The target is the antibiotic biosynthesis monooxygenase of Microvirga ossetica.

Target sequence: MYSAMALHVGLVQLGGASMAMAQDGPGKGYAQVPNGAISIVAEVRAKSGKEAELRDVTLPLVQLVRGDPKNLVYFLQENRETPGHFIFYEIFPTQADFEAHNAMPYVQEWFARLPALADGGVKVMRMEVLPGLGK

Starting nanobody, numbered sequentially along the chain: EVQLVESGGGVVQPGGSLRLSCAASGSGLIVEIMAWYRQAPGKQRELVALITSSREIISADSVKGRFTISRVNAKDTVYLQMNSLRPEDTALYYCYMFGLLGGYYNPYWGQGTLVTVSS

Backbone model:
């Protein structure tokens, strides 16, 4: 449930991650994503008859990846009209952070299962998060 | 098409050394992760060592201090320097690369190179 609140989050310093602090505006979480962060739109499609199995092996990634302190956003989405068609929406601060995420054993194990479960590889667009309001 | 070409396997006495190498062929491939896996008779395939393009390394505990993974990004090549080899290191060693080609992330596997450690 979204509550409207005029709160802006300002830029707060750096450390292991570059993060802006919101000052005003609704949706405080927006300020946690730095300008220029890498965003990933990844697509995977189950083979016919493997839709449930692909879902079952993929769902555990959500909590594991969100446990990575470098992961800023991770949504696993299934197409409402096409069972077995999944989109990942992911944000990491840098390309190196995304590569380190891909190197985690649980991610590599998931990729190793894909030839049996999915058609083709994981289609990926690597995107840059563009500036929001007032920046 | 991507092909991984492995070399460096062979027969060696305990305590000896071998250096495995593997190069990817294929236009347009961006290799993010390179690794070596091994499979001994009757066992499941296991990770030996993995290296990212920024040179972060993960190694199996059983090989730490003895095996060193390295890569040359400009040549899409990964190496495994294996020192102080033991009979339990006998296995088929597989090159593994994970990368982006034509908008798709895929794993790529070599055919394997046999390492035999025996006296």
């Amino acid at each position: 449930m979204y509550s409207a609140m005029a709160l802006h989050v300002g830029l707060v310093q750096l450390g292991g991650a570059s993060m802006a602090m919101a000052q005003d505006g609704p949706g405080k979480g927006y300020a946690q994503v730095p300008n220029g962060a890498i965003s990933i739109v990844a697509e995977v499609r189950a083979k016919s008859g493997k839709e449930a199995e692909l879902r079952d092996v993929t769902l555990p990634l959500v909590q594991l990846v969100r446990g990575d302190p470098k992961n800023l956003v991770y949504f696993l989405q299934e197409n409402r009209e096409t069972p077995g068609h999944f989109i990942f929406y992911e944000i990491f601060p840098t390309q190196a952070d995304f590569e380190a995420h891909n190197a985690m054993p649980y991610v590599q194990e998931w990729f190793a299962r894909l030839p049996a479960l999915a058609d083709g590889g994981v289609k990926v667009m690597r995107m840059e998060v563009l500036p929001g309001l007032g920046k | 098409e991507v092909q991984l070409v492995e070399s460096g396997g062979g027969v060696v006495q305990p305590g000896g050394s071998l250096r495995l190498s593997c190069a990817a062929s294929g236009s347009g491939l961006i290799v993010e992760i390179m690794a070596w896996y091994r499979q001994a008779p009757g066992k499941q395939r296991e990770l030996v060592a993995l290296i990212t393009s920024s040179r972060e390394i993960i190694s199996a505990d059983s090989v730490k201090g003895r095996f060193t993974i390295s890569r040359v990004n400009a040549k899409d090549t990964v190496y495994l320097q294996m020192n102080s080899l033991r009979p339990e290191d006998t296995a088929l060693y597989y090159c593994y690369m994970f990368g982006l080609l034509g908008g798709y992330y895929n794993p790529y596997w070599g055919q394997g190179t046999l390492v035999t450690v025996s006296s």

All structures and binding effects described here are computed, not measured, and may be mistaken.

## Variant 1: I33M/L50I

Binder Ile33, in CDR1, rests against the target's helical Asn102 and Ala103, while Leu50, in CDR2, only grazes target Ala103 and Gln108. Replacing both leaves predicted binding about the same, and the parent sequence is kept. Met33 preserves the old contacts and also reaches Gln108, to no evident benefit. Ile50 remains peripheral.

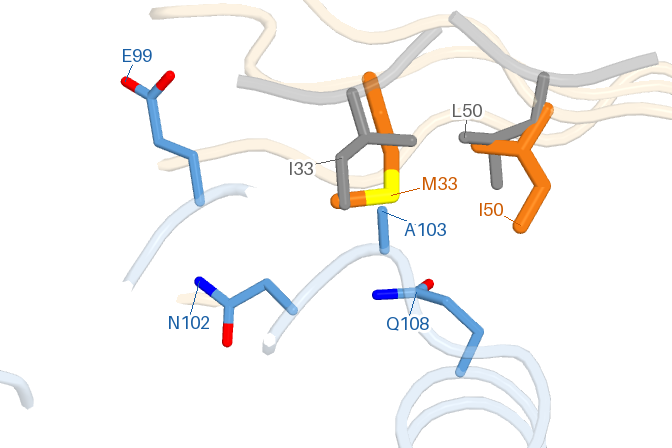
I33M/L50I near target Asn102, Ala103 and Gln108, with old side chains gray, new ones orange and target residues blue. Each close-up shows one of several predicted models, with close polar atoms joined by dashes; the description keeps to bonds found in a majority of the models.

## Variant 2: F98P

In CDR3, binder Phe98 lies against target Asn102 and Phe111. With proline here, the modelled interface is essentially unchanged in quality, so the parent stands. Pro98 touches only Phe111, but binder Pro107 now meets that ring too, perhaps compensating.

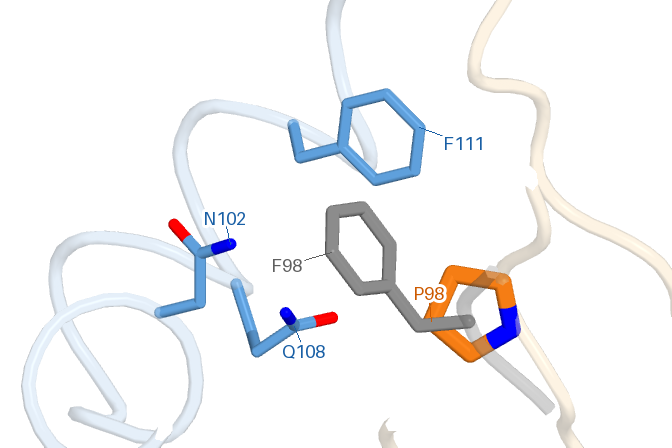
F98P beside target Asn102, Gln108 and Phe111.

## Variant 3: Y96E/Y104S

Binder Tyr96 hydrogen-bonds to target Gln108, and Tyr104, in CDR3, covers target Gly121, Val122 and Lys123. The variant is expected to bind about as well as the parent and is not adopted. Both new side chains make only faint contact, suggesting that neither tyrosine is essential.

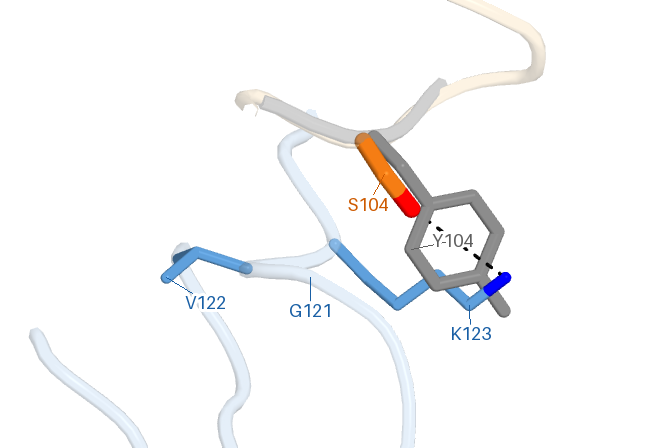
Y104S beside target Gly121, Val122 and Lys123.

## Variant 4: L50D/L100M

Binder Leu50 skims target Ala103 and Gln108, and Leu100, in CDR3, hardly reaches target Arg126. These replacements have little predicted effect and are dropped. Asp50 and Met100 stay at the margin, which probably explains why even a new charge is tolerated.

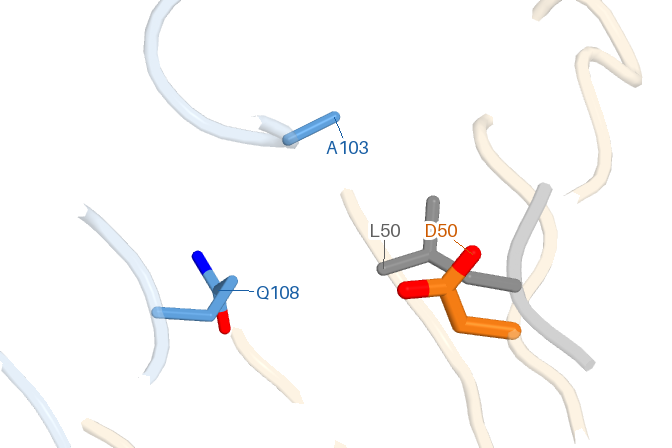
L50D near target Ala103 and Gln108.

## Variant 5: F98L

Leucine replaces the binder ring that contacts target Asn102 and Phe111. Predicted binding holds steady, and the parent retains Phe98. Leu98 reaches the same two residues, so a nonpolar side chain seems sufficient, aromatic or not.

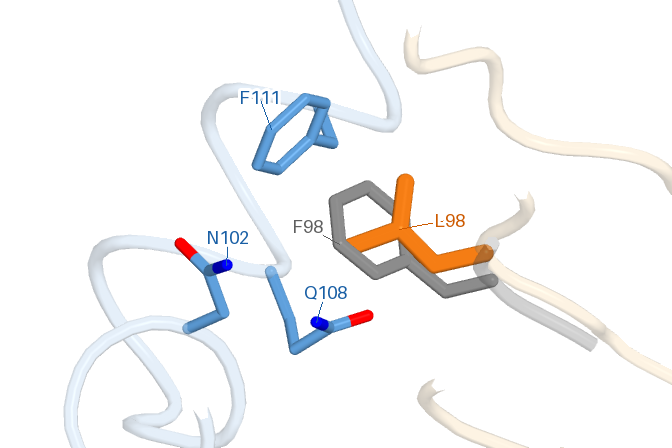
F98L beside target Asn102, Gln108 and Phe111.

## Variant 6: L50R/Y105W

Binder Leu50 sits at the edge of the interface, whereas Tyr105, in CDR3, nestles against target Phe98, Phe111 and Val124 and forms a backbone hydrogen bond with Val122. The complex is predicted to be about as stable as before, and neither replacement is kept. Arg50 bonds to the backbone of target Ala103, but binder Ser53 loses its bond to target Glu99. Trp105 keeps the tyrosine's contacts except Phe98, so another aromatic ring appears to suit this hydrophobic patch.

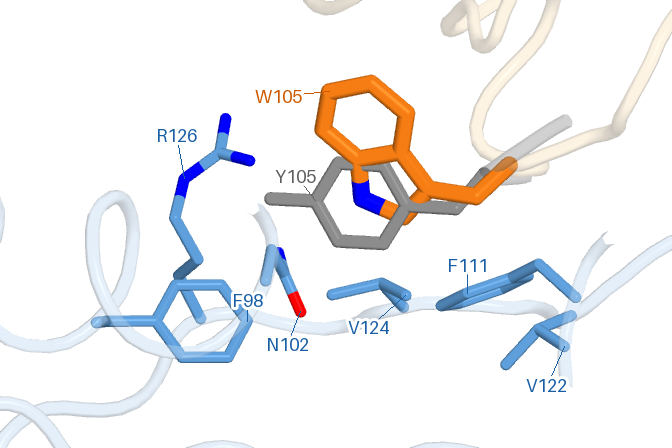
Y105W among target Phe98, Phe111, Val122 and Val124.

## Variant 7: E32N/Y96G

Binder Glu32, in CDR1, hydrogen-bonds to target Gln95 and Asn102 while lying against the like-charged Glu99. Binder Tyr96 bonds to target Gln108. Together, the replacements are predicted to weaken binding severely and are discarded. No reliable binding arrangement emerges. Losing Glu32's bonds may be responsible, or glycine may loosen the base of CDR3, but the two effects cannot be separated.

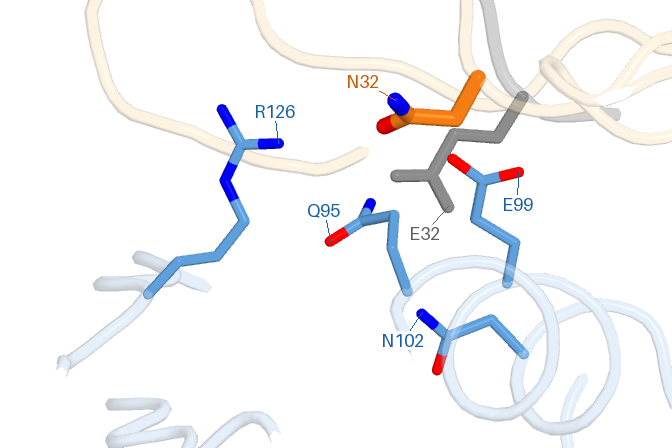
E32N near target Gln95, Glu99, Asn102 and Arg126.

## Variant 8: Y104V/Y105R

Binder Tyr104 lies along target residues 121 to 123, and Tyr105 occupies the patch formed by target Phe98, Phe111 and Val124. The modelled interface deteriorates, so the parent remains. Val104 loses contact with Val122, and Arg105 keeps its backbone bond but leaves both phenylalanines. Since position 104 has already accepted serine, the likelier cause is a charged side chain replacing the ring at 105.

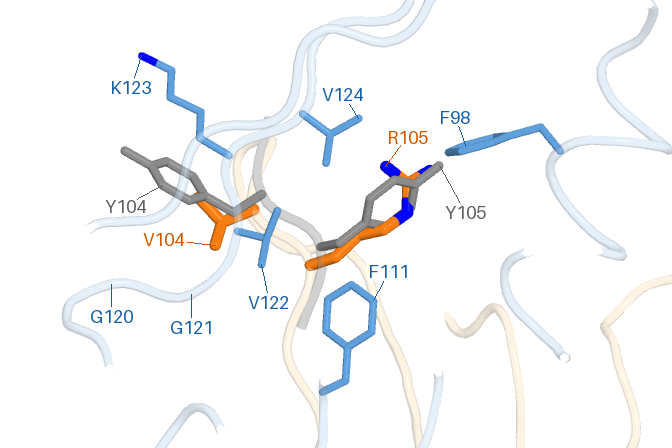
Y104V/Y105R with target Phe98, Phe111 and Gly120 through Val124.

## Variant 9: Y104Q

Here only binder Tyr104, over target Gly121, Val122 and Lys123, is replaced. The variant is predicted to bind neither more tightly nor more weakly to any clear degree, and is set aside. Gln104 hydrogen-bonds to the Gly121 backbone and still touches the other two, further evidence that this position tolerates polar side chains.

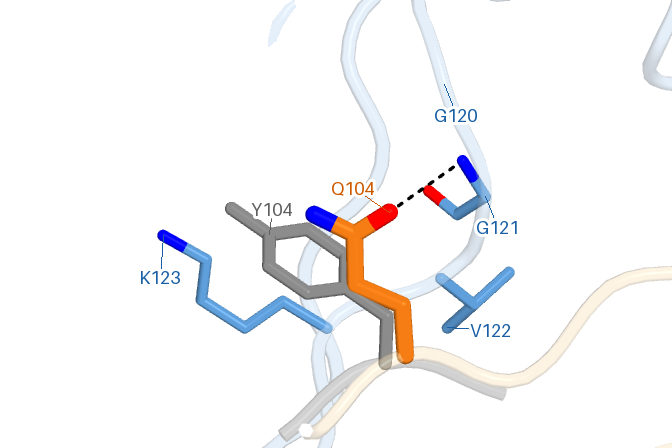
Y104Q alongside target Gly120 through Lys123.

## Variant 10: I33V/I58K

Binder Ile33 contacts target Asn102 and Ala103, and Ile58, in CDR2, brushes target Ala103 and Pro105. This variant is expected to be a stronger binder and becomes the parent sequence. Val33 touches Ala103 and Gln108, and Lys58 settles against Pro105. Binder Phe98 also gains target Gln108, and Pro107 gains target Phe111 and Ala112, although the Ser53 bond to target Glu99 is lost. The nanobody may sit better against the helical surface, but this variant alone cannot apportion the credit.

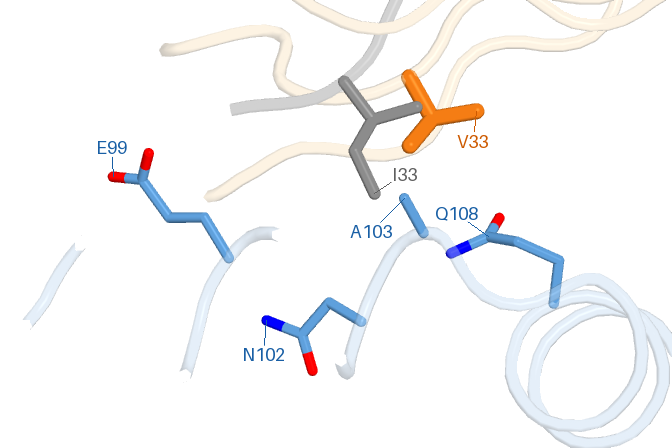
I33V near target Glu99, Asn102, Ala103 and Gln108.

## Variant 11: V33I

Binder Val33, against target Ala103 and Gln108, reverts to isoleucine while Lys58 stays. The reversion is predicted to destabilize the complex greatly, and valine is retained. Ile33 returns to Asn102 and Ala103, the nanobody shifts, Lys58 leaves target Pro105, and binder Asn106 loses a bond to target Gly121. Valine therefore matters, at least alongside Lys58. Because methionine was tolerated earlier, shape and context probably count for more than size alone.

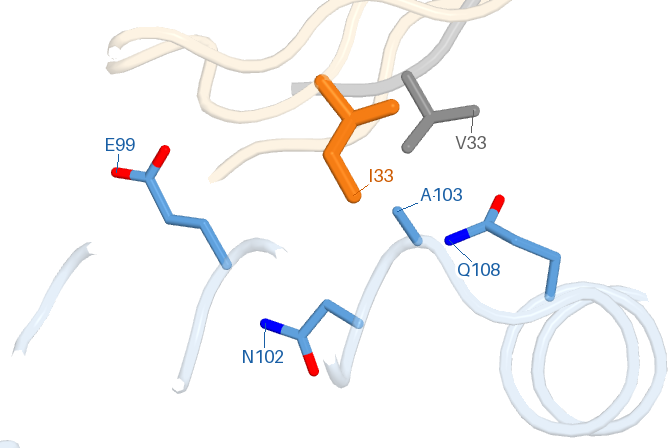
V33I near target Glu99, Asn102, Ala103 and Gln108.

## Variant 12: Y105K/N106L

In the current parent, binder Tyr105 fills its hydrophobic patch and also hydrogen-bonds to target Asn102, while Asn106 bonds to the backbone of target Gly121. A far weaker binder is expected, and the pair is rejected. The variant finds no dependable placement on the target. As with arginine, a charged residue at 105 plausibly suits the patch poorly, though Leu106 may contribute.

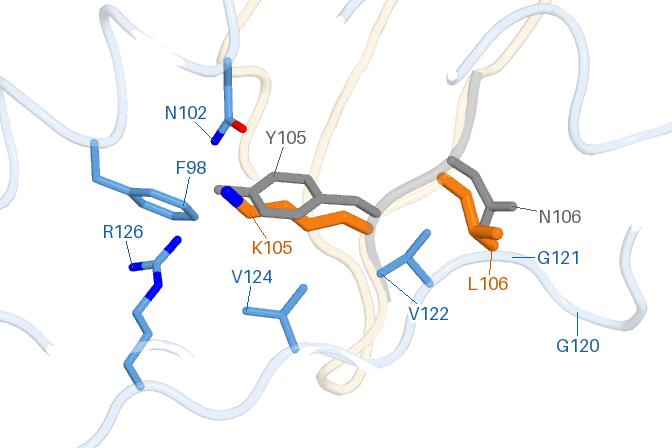
Y105K/N106L near target Phe98, Asn102, Gly121, Val122 and Val124.

## Variant 13: E56Y

Binder Glu56, in CDR2, has no consistent contact with the target. Tyrosine here is predicted to weaken binding sharply and is not kept. The ring meets target Ala100 and the nanobody moves, separating Val33 from target Gln108 and Lys58 from target Pro105. Binder Glu32 trades target Asn102 for Gln95. The bulky ring may fit poorly against the helix, although the contacts do not establish this.

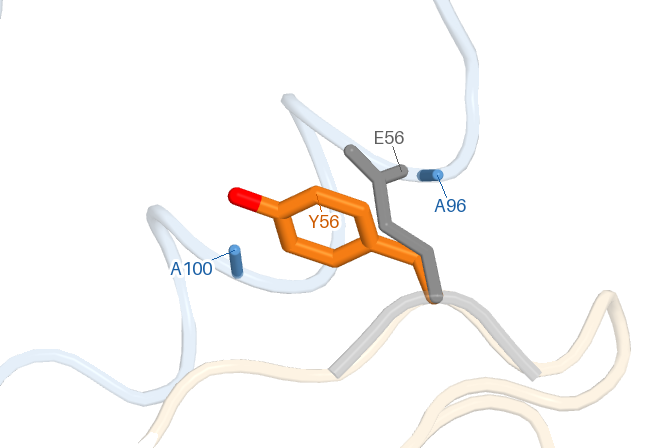
E56Y near target Ala96 and Ala100, with the old binder superimposed on the new pose.

## Variant 14: N106H

Binder Asn106, in CDR3, hydrogen-bonds to the backbone of Gly121 in a target loop. With histidine, the nanobody is predicted to bind more weakly, so the parent is unchanged. His106 touches Gly121 without bonding, and neighboring Pro107 loses target Ala112. The larger ring may be awkward so close to the loop.

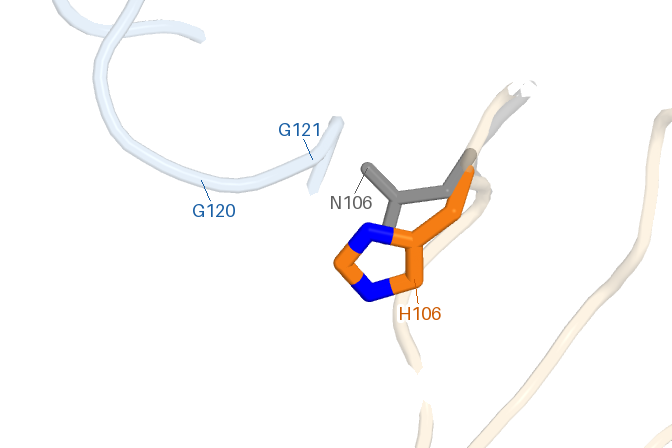
N106H beside target Gly120 and Gly121.

## Variant 15: E32S/Y104F

Binder Glu32 bonds to target Asn102 close to Glu99, and Tyr104 spans target residues 121 to 123. The modelled interface deteriorates markedly, and both replacements are abandoned. Phe104 reproduces the tyrosine's contacts, whereas Ser32 loses the bond and scarcely reaches Glu99. Given the tolerance of position 104, losing glutamate is the more probable cause, despite the relief of charge repulsion.

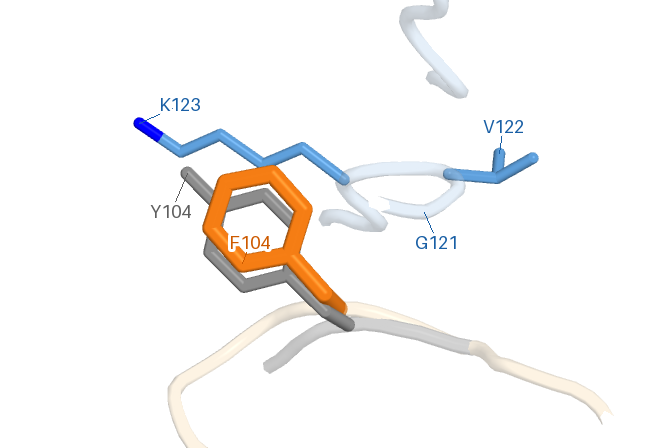
Y104F beside target Gly121, Val122 and Lys123.

## Variant 16: N106S

Serine replaces binder Asn106, the partner of the target's Gly121 backbone. The replacement is predicted to strengthen binding and joins the parent sequence. Ser106 gives up the bond and only grazes target Phe111. The nanobody shifts, bringing Glu32 and Val33 against target Glu99, switching Glu32's bond from Asn102 to Gln95, and parting Lys58 from target Pro105.

Histidine also lost the Gly121 bond, so the small size of serine may be what allows a better fit. Similar contact changes accompanied E56Y, however, and cannot by themselves explain the gain.

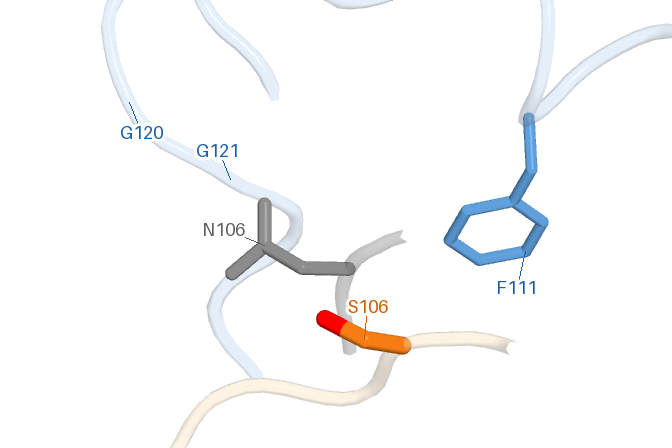
N106S near target Phe111, Gly120 and Gly121.

## Variant 17: E56Y/P107M

Binder Glu56 now touches target Ala96, and Pro107, in CDR3, leans on target Phe111. This pair is predicted to destabilize the complex and is not carried forward. Tyr56 again meets target Ala100, Met107 adds target Ala112, and binder Glu32 returns from target Gln95 to Asn102. Tyrosine was unfavorable alone and is the natural suspect, though losing the rigid proline may also matter.

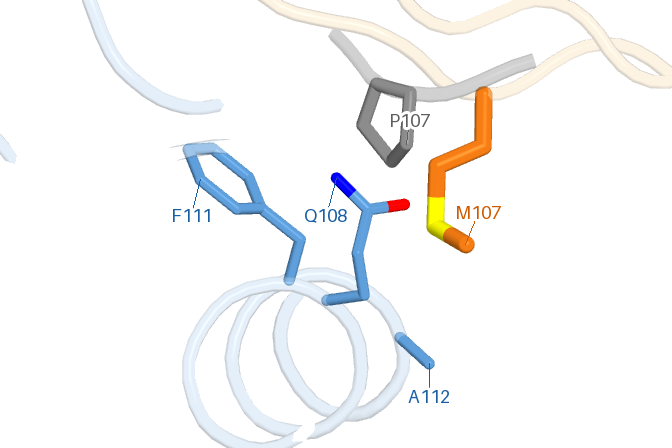
P107M near target Gln108, Phe111 and Ala112.

## What the target asks of a binder

The best design is variant 16, carrying I33V/I58K/N106S, and it is predicted to bind much more tightly than the starting nanobody.

Final sequence: EVQLVESGGGVVQPGGSLRLSCAASGSGLIVEVMAWYRQAPGKQRELVALITSSREIKSADSVKGRFTISRVNAKDTVYLQMNSLRPEDTALYYCYMFGLLGGYYSPYWGQGTLVTVSS

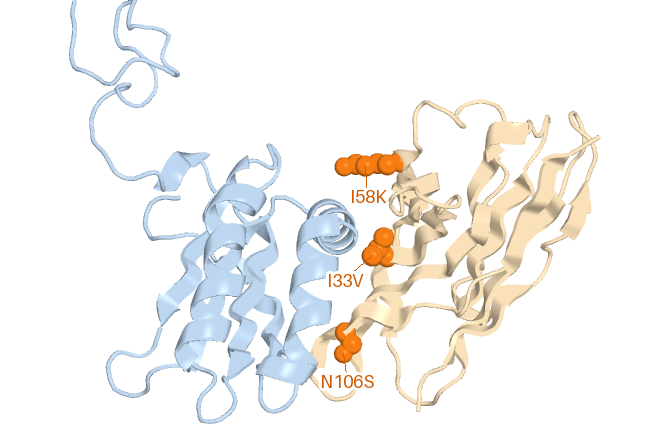
The final complex, with the target pale blue, the binder pale orange and side chains that differ from the start as orange spheres.

In the confidently modelled final interface, binder Gly103 and Tyr105 form backbone hydrogen bonds with target Val124 and Val122. The predictions favor an aromatic residue at binder position 105, against target Phe98 and Val124, with nonpolar side chains at 98 and 107 covering target Phe111.

On the helical surface, they favor glutamate at binder position 32, which bonds to target Gln95 and forms a salt bridge with Arg126, and valine at 33, against target Glu99 and Ala103. Binder Ser53 bonds to target Glu99, while Tyr37, Tyr96 and Trp109 gather around target Gln108. A small serine is preferred at binder position 106. Lys58 is retained, but its own benefit is unproven, and positions 50 and 104 accept varied chemistry.

The predictions argue against tyrosine at 56, histidine at 106 and isoleucine at 33 alongside Lys58. On the less direct evidence of paired replacements, they also discourage a positive charge at 105 and the loss of Glu32.